How does a small protein hold on to a surface where aromatic rings lie beside alanines that offer little more than a methyl group? This site, on a SnoaL-like domain-containing protein from Pyricularia oryzae, combines an alanine-rich helix with a loop bearing phenylalanine, leucine and tryptophan. Polar side chains and backbone groups lie among them and need hydrogen-bond partners if they lose contact with water.

The target sequence is: MATTPQQQTAERIIRHNKLRYLHCVDGGKIDELQELFLPSASFTFYERDGSVVNKFGLEWHFASGAAYYAFLQASVGAQPYQMIHMIDAGLFEHVSDDEVRVVWTLFYKSGPLDSLDKGHQDCGARLHETWKRVPGKDDWLLARMELRNIYARIVE

The starting design, a 76-residue helical minibinder, is: MSLVEKMIKKAKEKGISKKKIKDIVESGLGKDIDSNALKIILFFLFEIREAIDAIANMDTEEAKEILREIKEKLKE

Computed backbone of the complex, before any changes:
């Protein structure tokens, strides 16, 4: 079935908001990103085997938009790193007029600002997201993000 | 040296400005911040290997108390 004009508009807005998020993350410009997340949003990182990422005894799950925003401030907003995130066009599923699911294929590179190769990572993942329409507006906010790791390579 | 003193020392070594530390602490003490987020914020700010087990085992009030101590230390 072909997408309707309203569905096409929703996809354009969601993609724009996702790209704005990624550009801000790449640049460490976190100040306005909280407004893209529903207060009740959740964010979870998964290992390739489907378990929640657990680094140093810390589960990588954030149960609110405020929590994820605070995490971004402490991580990409404060760290002396360079990074770039790339996504594809996304596979959209229109659950309802007010709820859209999308799967993005994500590649990203990151590493220390003072080296072009030592300590750098090449990572690939699938992002499974749910976006919800702002009541009474033609705008969309992130309700759920699941980053499912596929590929990781550390360059020494 | 106390855990809070080690944390502030590490953040300075990483070049994280006093203003950014204050902003992050205020966000962590805000509404709707879950226990996992608090622990991960403390970990990323400081990346103190010897404190990892202590951070992982903190409850919510213990993590908030650390953030409040950091806030007080930064006034001076």
């Amino acid at each position: 079935m072909a997408t309707t004009p309203q569905q096409q508009t929703a996809e354009r807005i969601i993609r724009h908001n996702k790209l704005r998020y990624l550009h801000c993350v790449d640049g460490g410009k976190i100040d306005e990103l909280q407004e893209l997340f529903l207060p009740s949003a959740s964010f979870t990182f998964y290992e390739r085997d489907g378990s929640v990422v657990n680094k140093f005894g810390l589960e990588w799950h954030f149960a609110s938009g405020a929590a994820y925003y605070a995490f971004l401030q402490a991580s990409v907003g404060a760290q002396p790193y360079q990074m770039i995130h790339m996504i594809d066009a996304g596979l959209f599923e229109h659950v309802s007029d007010d709820e859209v699911r999308v799967v993005w294929t994500l590649f990203y590179k990151s590493g220390p600002l003072d080296s072009l190769d030592k300590g750098h990572q090449d990572c690939g993942a699938r992002l499974h997201e749910t976006w919800k329409r702002v009541p009474g507006k033609d705008d969309w906010l992130l309700a759920r993000m699941e980053l499912r790791n596929i590929y990781a390579r550390i360059v020494e | 040296m106390s855990l809070v003193e080690k944390m502030i020392k590490k953040a300075k070594e990483k070049g994280i400005s006093k203003k950014k530390i204050k902003d992050i602490v205020e966000s962590g003490l805000g509404k709707d911040i879950d226990s996992n987020a608090l622990k991960i914020i403390l970990f990323f700010l400081f990346e103190i290997r010897e404190a990892i087990d202590a951070i992982a085992n903190m409850d919510t009030e213990e993590a908030k108390e650390i953030l409040r101590e950091i806030k007080e230390k930064l006034k001076e």

All structures and effects on binding here come from computation, and none has been checked by experiment. Each mutant is compared with the working design, the best one up to that point.

## Mutant 1: I24L

Ile24, in the binder's second helix, rests against target Gln73 and Ala74. Changing it to leucine is predicted to impair binding. The mutant has no reliably modelled position on the target, so its contacts are unknown. Since the two side chains are isomers, shape may matter here as well as hydrophobicity.

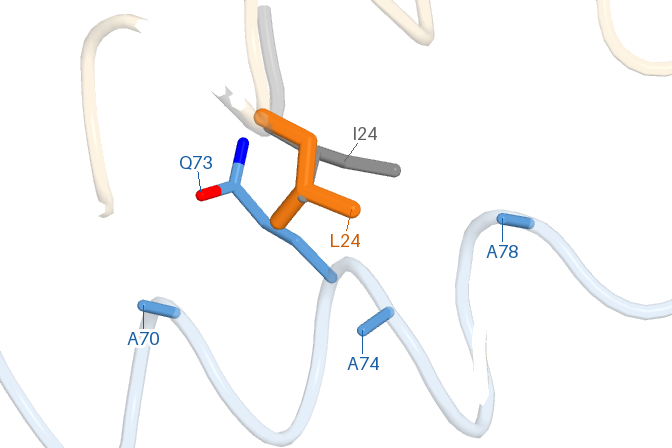
I24L near target Gln73 and Ala74, with the old side chain in gray, the new one in orange and target residues in blue. The close-ups each come from a single predicted structure, whose polar contacts are dashed; the text goes by what most predictions agree on, which may be fewer bonds.

## Mutant 2: A37R

Arginine replaces Ala37, which lies in the binder's third helix and touches target Phe62 and Ala67. Predicted binding is much weaker, and no dependable bound arrangement emerges. A long, charged side chain probably cannot fit where a methyl group sat.

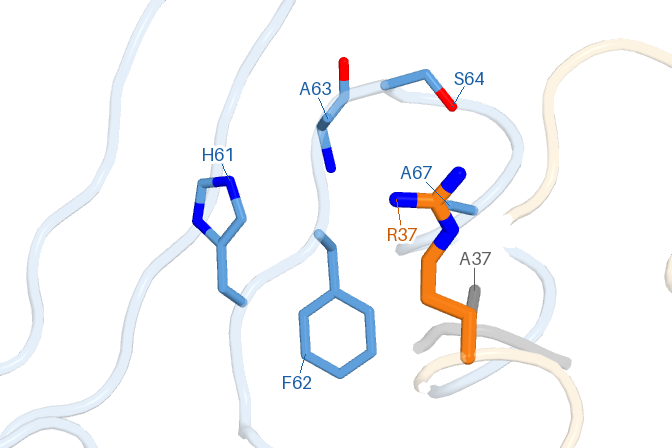
A37R beside target Phe62, Ala63 and Ala67.

## Mutant 3: A37W

The same alanine, against target Phe62 and Ala67, now becomes tryptophan. This is expected to hurt greatly, and the binder's placement is again uncertain. With both a charged and an aromatic replacement disfavored, bulk is the likely common cause.

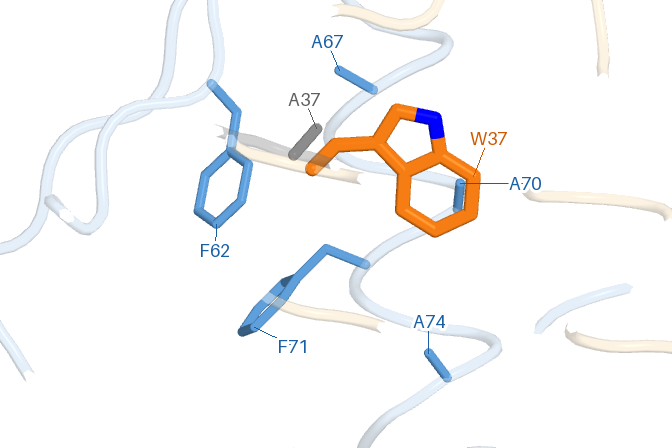
A37W with target Phe62, Ala67 and Phe71.

## Mutant 4: I16Y

Ile16, in a binder loop, touches target Ala78. Tyrosine here is predicted to diminish binding. The complex is too uncertain to reveal new contacts, though a broad ring may sit less comfortably against that alanine than isoleucine does.

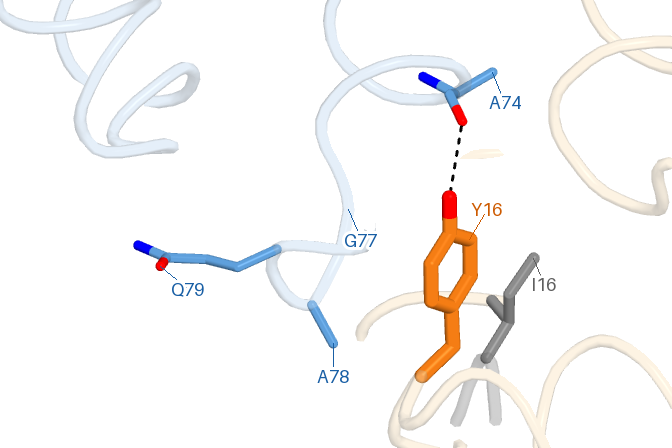
I16Y near target Gly77, Ala78 and Gln79.

## Mutant 5: I33T

Threonine replaces Ile33, a binder loop residue that covers target Ala66 and Ala67. Predicted binding is weaker. Thr33 keeps no consistent contact with the target, which suggests that it is too short or too polar to cover those methyl groups.

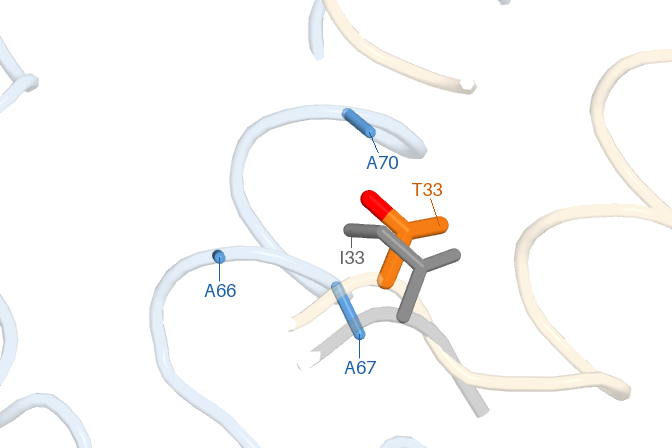
I33T beside target Ala66 and Ala67.

## Mutant 6: I40K

Ile40, in the binder's third helix, nestles among target Leu58, Trp60, Phe62 and Phe71. Substituting lysine leaves predicted binding about the same, so isoleucine stays.

Lys40 touches the same residues and adds hydrogen bonds to the backbone of target Glu59 and His61. Lysine can do both because its charge sits at the end of a hydrocarbon chain. Losses elsewhere may offset the gain: binder Asp34 loses its hydrogen bond to the backbone of target Ala63, while binder Ala37 and Phe44 lose contact with target Phe62 and Ala74, respectively.

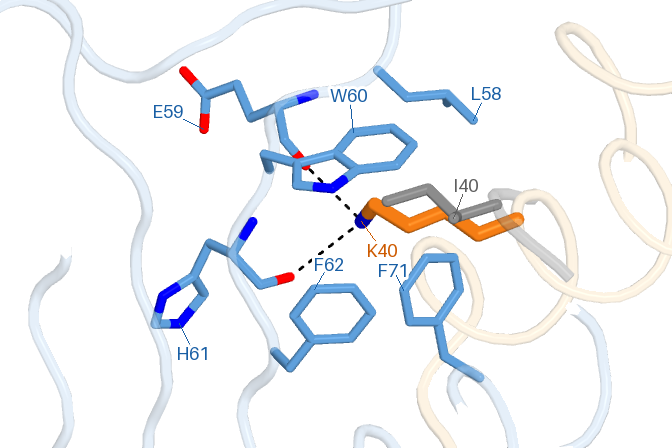
I40K among target Leu58, Glu59, Trp60, His61, Phe62 and Phe71.

## Mutant 7: K31I

Lys31, in a binder loop, only grazes target Ala66. Isoleucine in its place is expected to hurt binding. No trustworthy complex results, and so faint an original contact does not explain why. The loop may prefer a flexible, water-compatible residue.

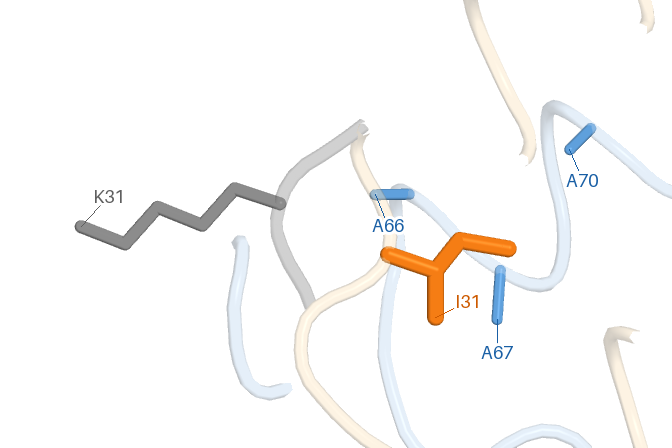
K31I near target Ala66, Ala67 and Ala70.

## Mutant 8: S27K+F43L

Ser27, in the binder's second helix, touches target Ala70 and hydrogen-bonds to Gln73, while Phe43, in its third, meets target Phe56. Introducing lysine and leucine, respectively, is predicted to impair binding.

Lys27 trades serine's contacts for one with target Tyr69, and Leu43 reaches target Phe56 and Leu58. Binder Ile41 gains target Phe71, but binder Ala37 and Phe44 part from target Ala67 and Ala74. The lost hydrogen bond is a plausible cost, although this mutant cannot separate the edits.

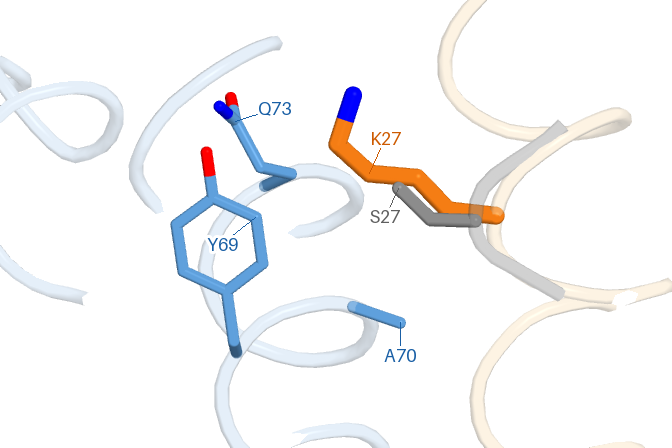
S27K with target Tyr69, Ala70 and Gln73.

## Mutant 9: K39L+I40L

Two neighbors in the binder's third helix become leucine: Lys39, which leans on target Leu58, and Ile40, which meets Leu58 and the aromatic cluster of Trp60, Phe62 and Phe71. Predicted binding is far weaker, with no reliable bound geometry. Leucine's branching may fit the cluster poorly, but the loss of Lys39 could also be responsible.

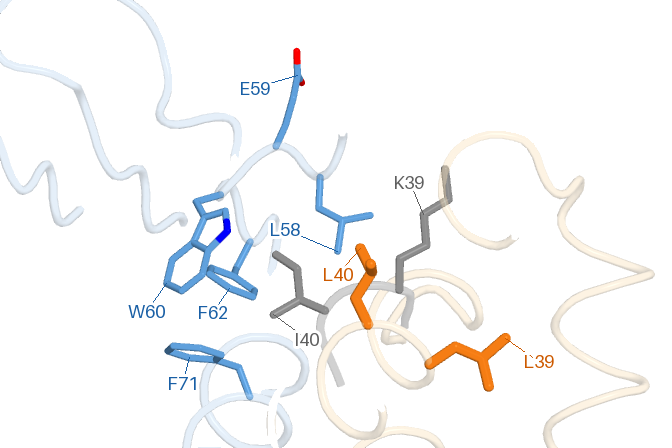
K39L+I40L overlaid on the working design's pose, near target Leu58, Trp60, Phe62 and Phe71.

## Mutant 10: I24P+I52L

Proline replaces binder Ile24, against target Gln73 and Ala74, and leucine replaces Ile52, which reaches target Phe56 from the binder's fourth helix. The pair is predicted to diminish binding sharply, and the binder cannot be placed with confidence. Proline is the likelier culprit because it lacks the backbone NH that a helix needs, but neither edit is tested alone.

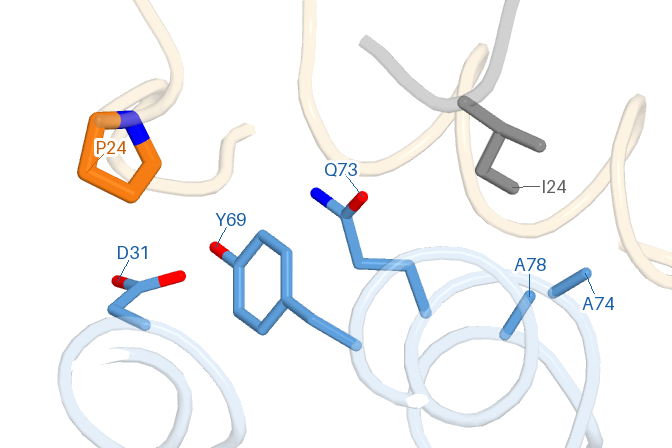
I24P superimposed on the working design's pose, near target Gln73, Ala74 and Ala78.

## Mutant 11: K31Y+I40V

Binder Lys31, which brushes target Ala66, becomes tyrosine, and Ile40, at the target's aromatic cluster, becomes valine. Together they are expected to hurt severely, and the new contacts cannot be established. Valine may lack the reach that isoleucine and lysine share, and replacing Lys31 may again carry its own cost.

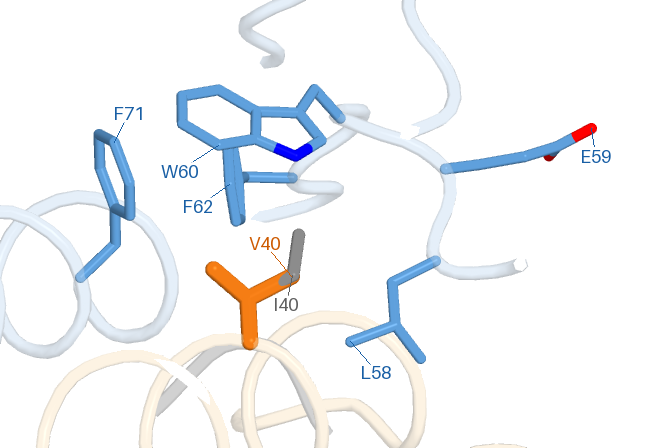
I40V facing target Leu58, Trp60, Phe62 and Phe71.

## Mutant 12: F43L+I48T

Leucine replaces binder Phe43, against target Phe56, and threonine replaces Ile48, a binder loop residue with no persistent target contact. The combination is predicted to improve binding and becomes the working design.

Leu43 now lies against target Leu58, while Thr48 stays off the interface. Binder Asp23 comes close to the like-charged target Asp31, and the Asp34 hydrogen bond to target Ala63 and the Ala37 contact with target Ala67 disappear. These changes do not explain the gain. Since F43L also appears in the disfavored mutant 8, its partner edit probably matters.

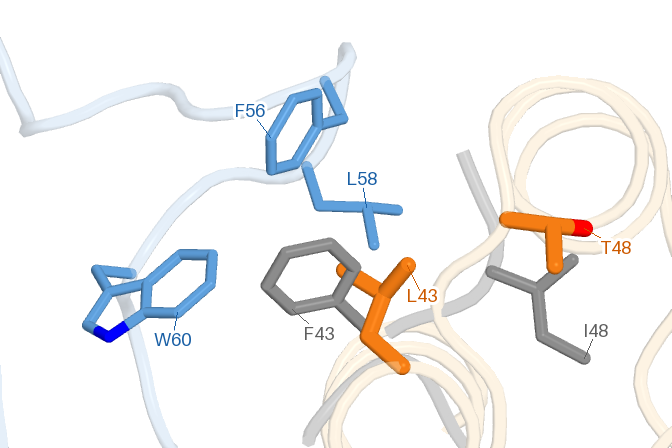
F43L+I48T with target Phe56, Leu58 and Trp60.

## Mutant 13: A63L

The binder's own Ala63 sits in its fifth helix and makes no lasting contact with the target. Leucine here is predicted to boost binding, and the edit is carried forward. Leu63 also stays clear of the target, and binder Lys14 loses its hydrogen bond to target Gln79. The contacts offer no explanation, though better packing within the binder is a possibility.

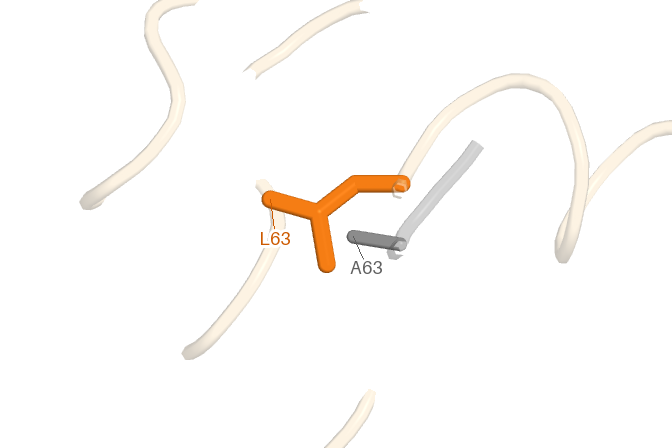
A63L, with no target residue near enough to be drawn.

## Mutant 14: I40Q+I41K

Glutamine replaces binder Ile40 at the target's aromatic cluster, and lysine replaces its helical neighbor Ile41, which covers target Ala70 and Ala74. Predicted binding is much weaker, and no convincing complex forms in the model. Position 40 tolerates lysine, so suspicion falls more on burying a charge against the alanines, although glutamine may contribute.

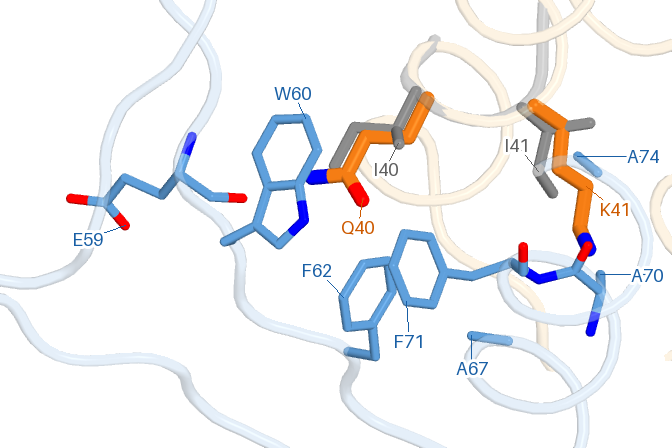
I40Q+I41K placed on the working design's pose, near target Trp60, Phe62, Ala70 and Ala74.

## Mutant 15: I41V

Binder Ile41, against target Ala70 and Ala74, is shortened to valine. The edit is expected to help and joins the working design. Val41 keeps both alanine contacts, and binder Ser27 gains packing against target Gln73. A smaller side chain that remains nonpolar may let the helices settle together more closely.

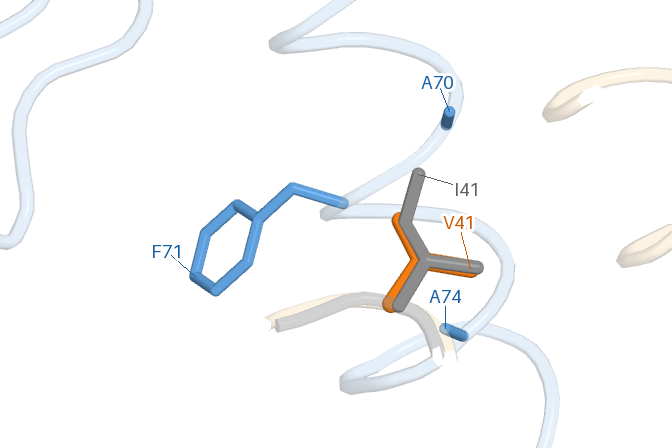
I41V beside target Ala70, Phe71 and Ala74.

## Mutant 16: E47N

Asparagine replaces Glu47, a binder loop residue without a regular partner on the target. Predicted binding is essentially unchanged, and the edit is not kept. Asn47 finds no partner either, so the charge here seems to matter little.

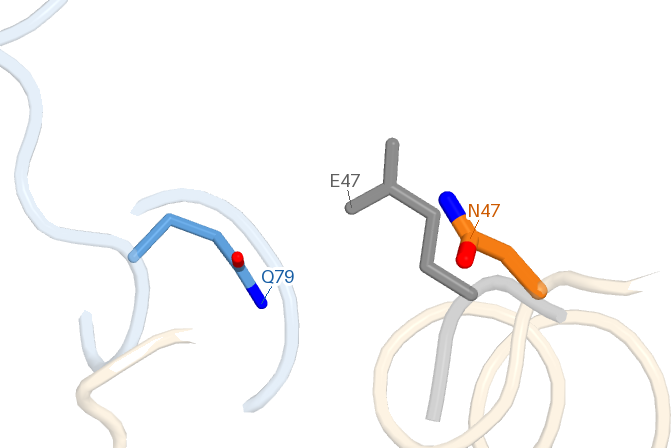
E47N with target Gln79.

## Mutant 17: F44R

Phe44, in the binder's third helix, contacts target Trp60, Phe71, Ala74 and Ser75, and its backbone hydrogen-bonds to target Gln79. With arginine in its place, predicted binding is about the same, so the working design retains phenylalanine.

Arg44 touches Ala74 and hydrogen-bonds to Ser75, giving up the aromatic contacts and the Gln79 bond. Binder Lys20 switches its hydrogen bonding from target Gly77 to Gln73, and binder Lys14 meets target Gln79. Binder Ile24 and Val41 lose target Ala78 and Ala74, respectively. New polar contacts may compensate for the lost packing.

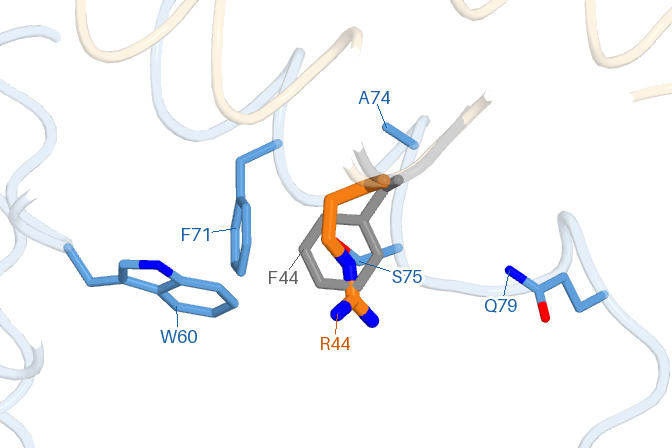
F44R among target Trp60, Phe71, Ala74, Ser75 and Gln79.

## The resulting design

The best design is mutant 15, which carries I41V+F43L+I48T+A63L. Its predicted binding is far stronger than that of the start, and its interface is modelled with confidence.

Its sequence is: MSLVEKMIKKAKEKGISKKKIKDIVESGLGKDIDSNALKIVLLFLFETREAIDAIANMDTEELKEILREIKEKLKE

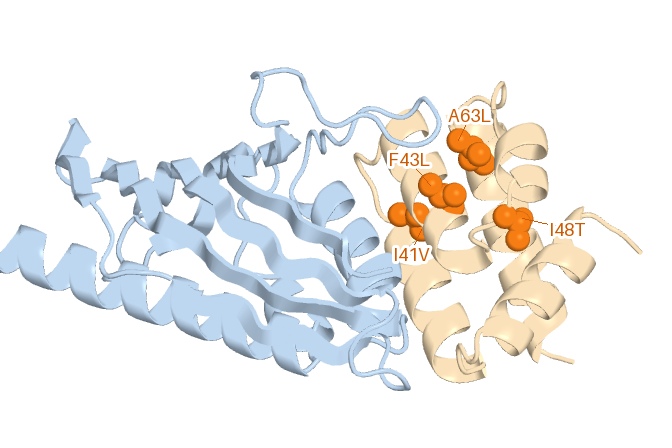
The final complex, with the target in pale blue, the binder in pale orange and side chains that differ from the start as orange spheres.

## What this target wants

The predictions favor a largely nonpolar binder helix spanning the target's aromatic cluster and its alanines. Binder Ile40 and Phe44 cover the cluster. Lysine at 40 or arginine at 44 is tolerated without benefit, perhaps because each combines a long chain with a hydrogen-bonding tip. Small side chains are favored nearby: alanine at 37 against target Phe62, and valine at 41 against target Ala70 and Ala74. In the final model, binder Leu43 and Ile52 meet target Phe56, and binder Lys39 lies against target Leu58.

Around this core, the predictions favor keeping isoleucine at binder positions 16, 24 and 33, lysine at 31 and, less certainly, serine at 27. Positions away from the target also count, as binder Leu63 shows. The clearest things to avoid are bulk at 37 and a short polar residue at 33. Proline at 24, a charge at 41, and leucine, valine or glutamine at 40 also look risky, though that evidence comes only from paired edits.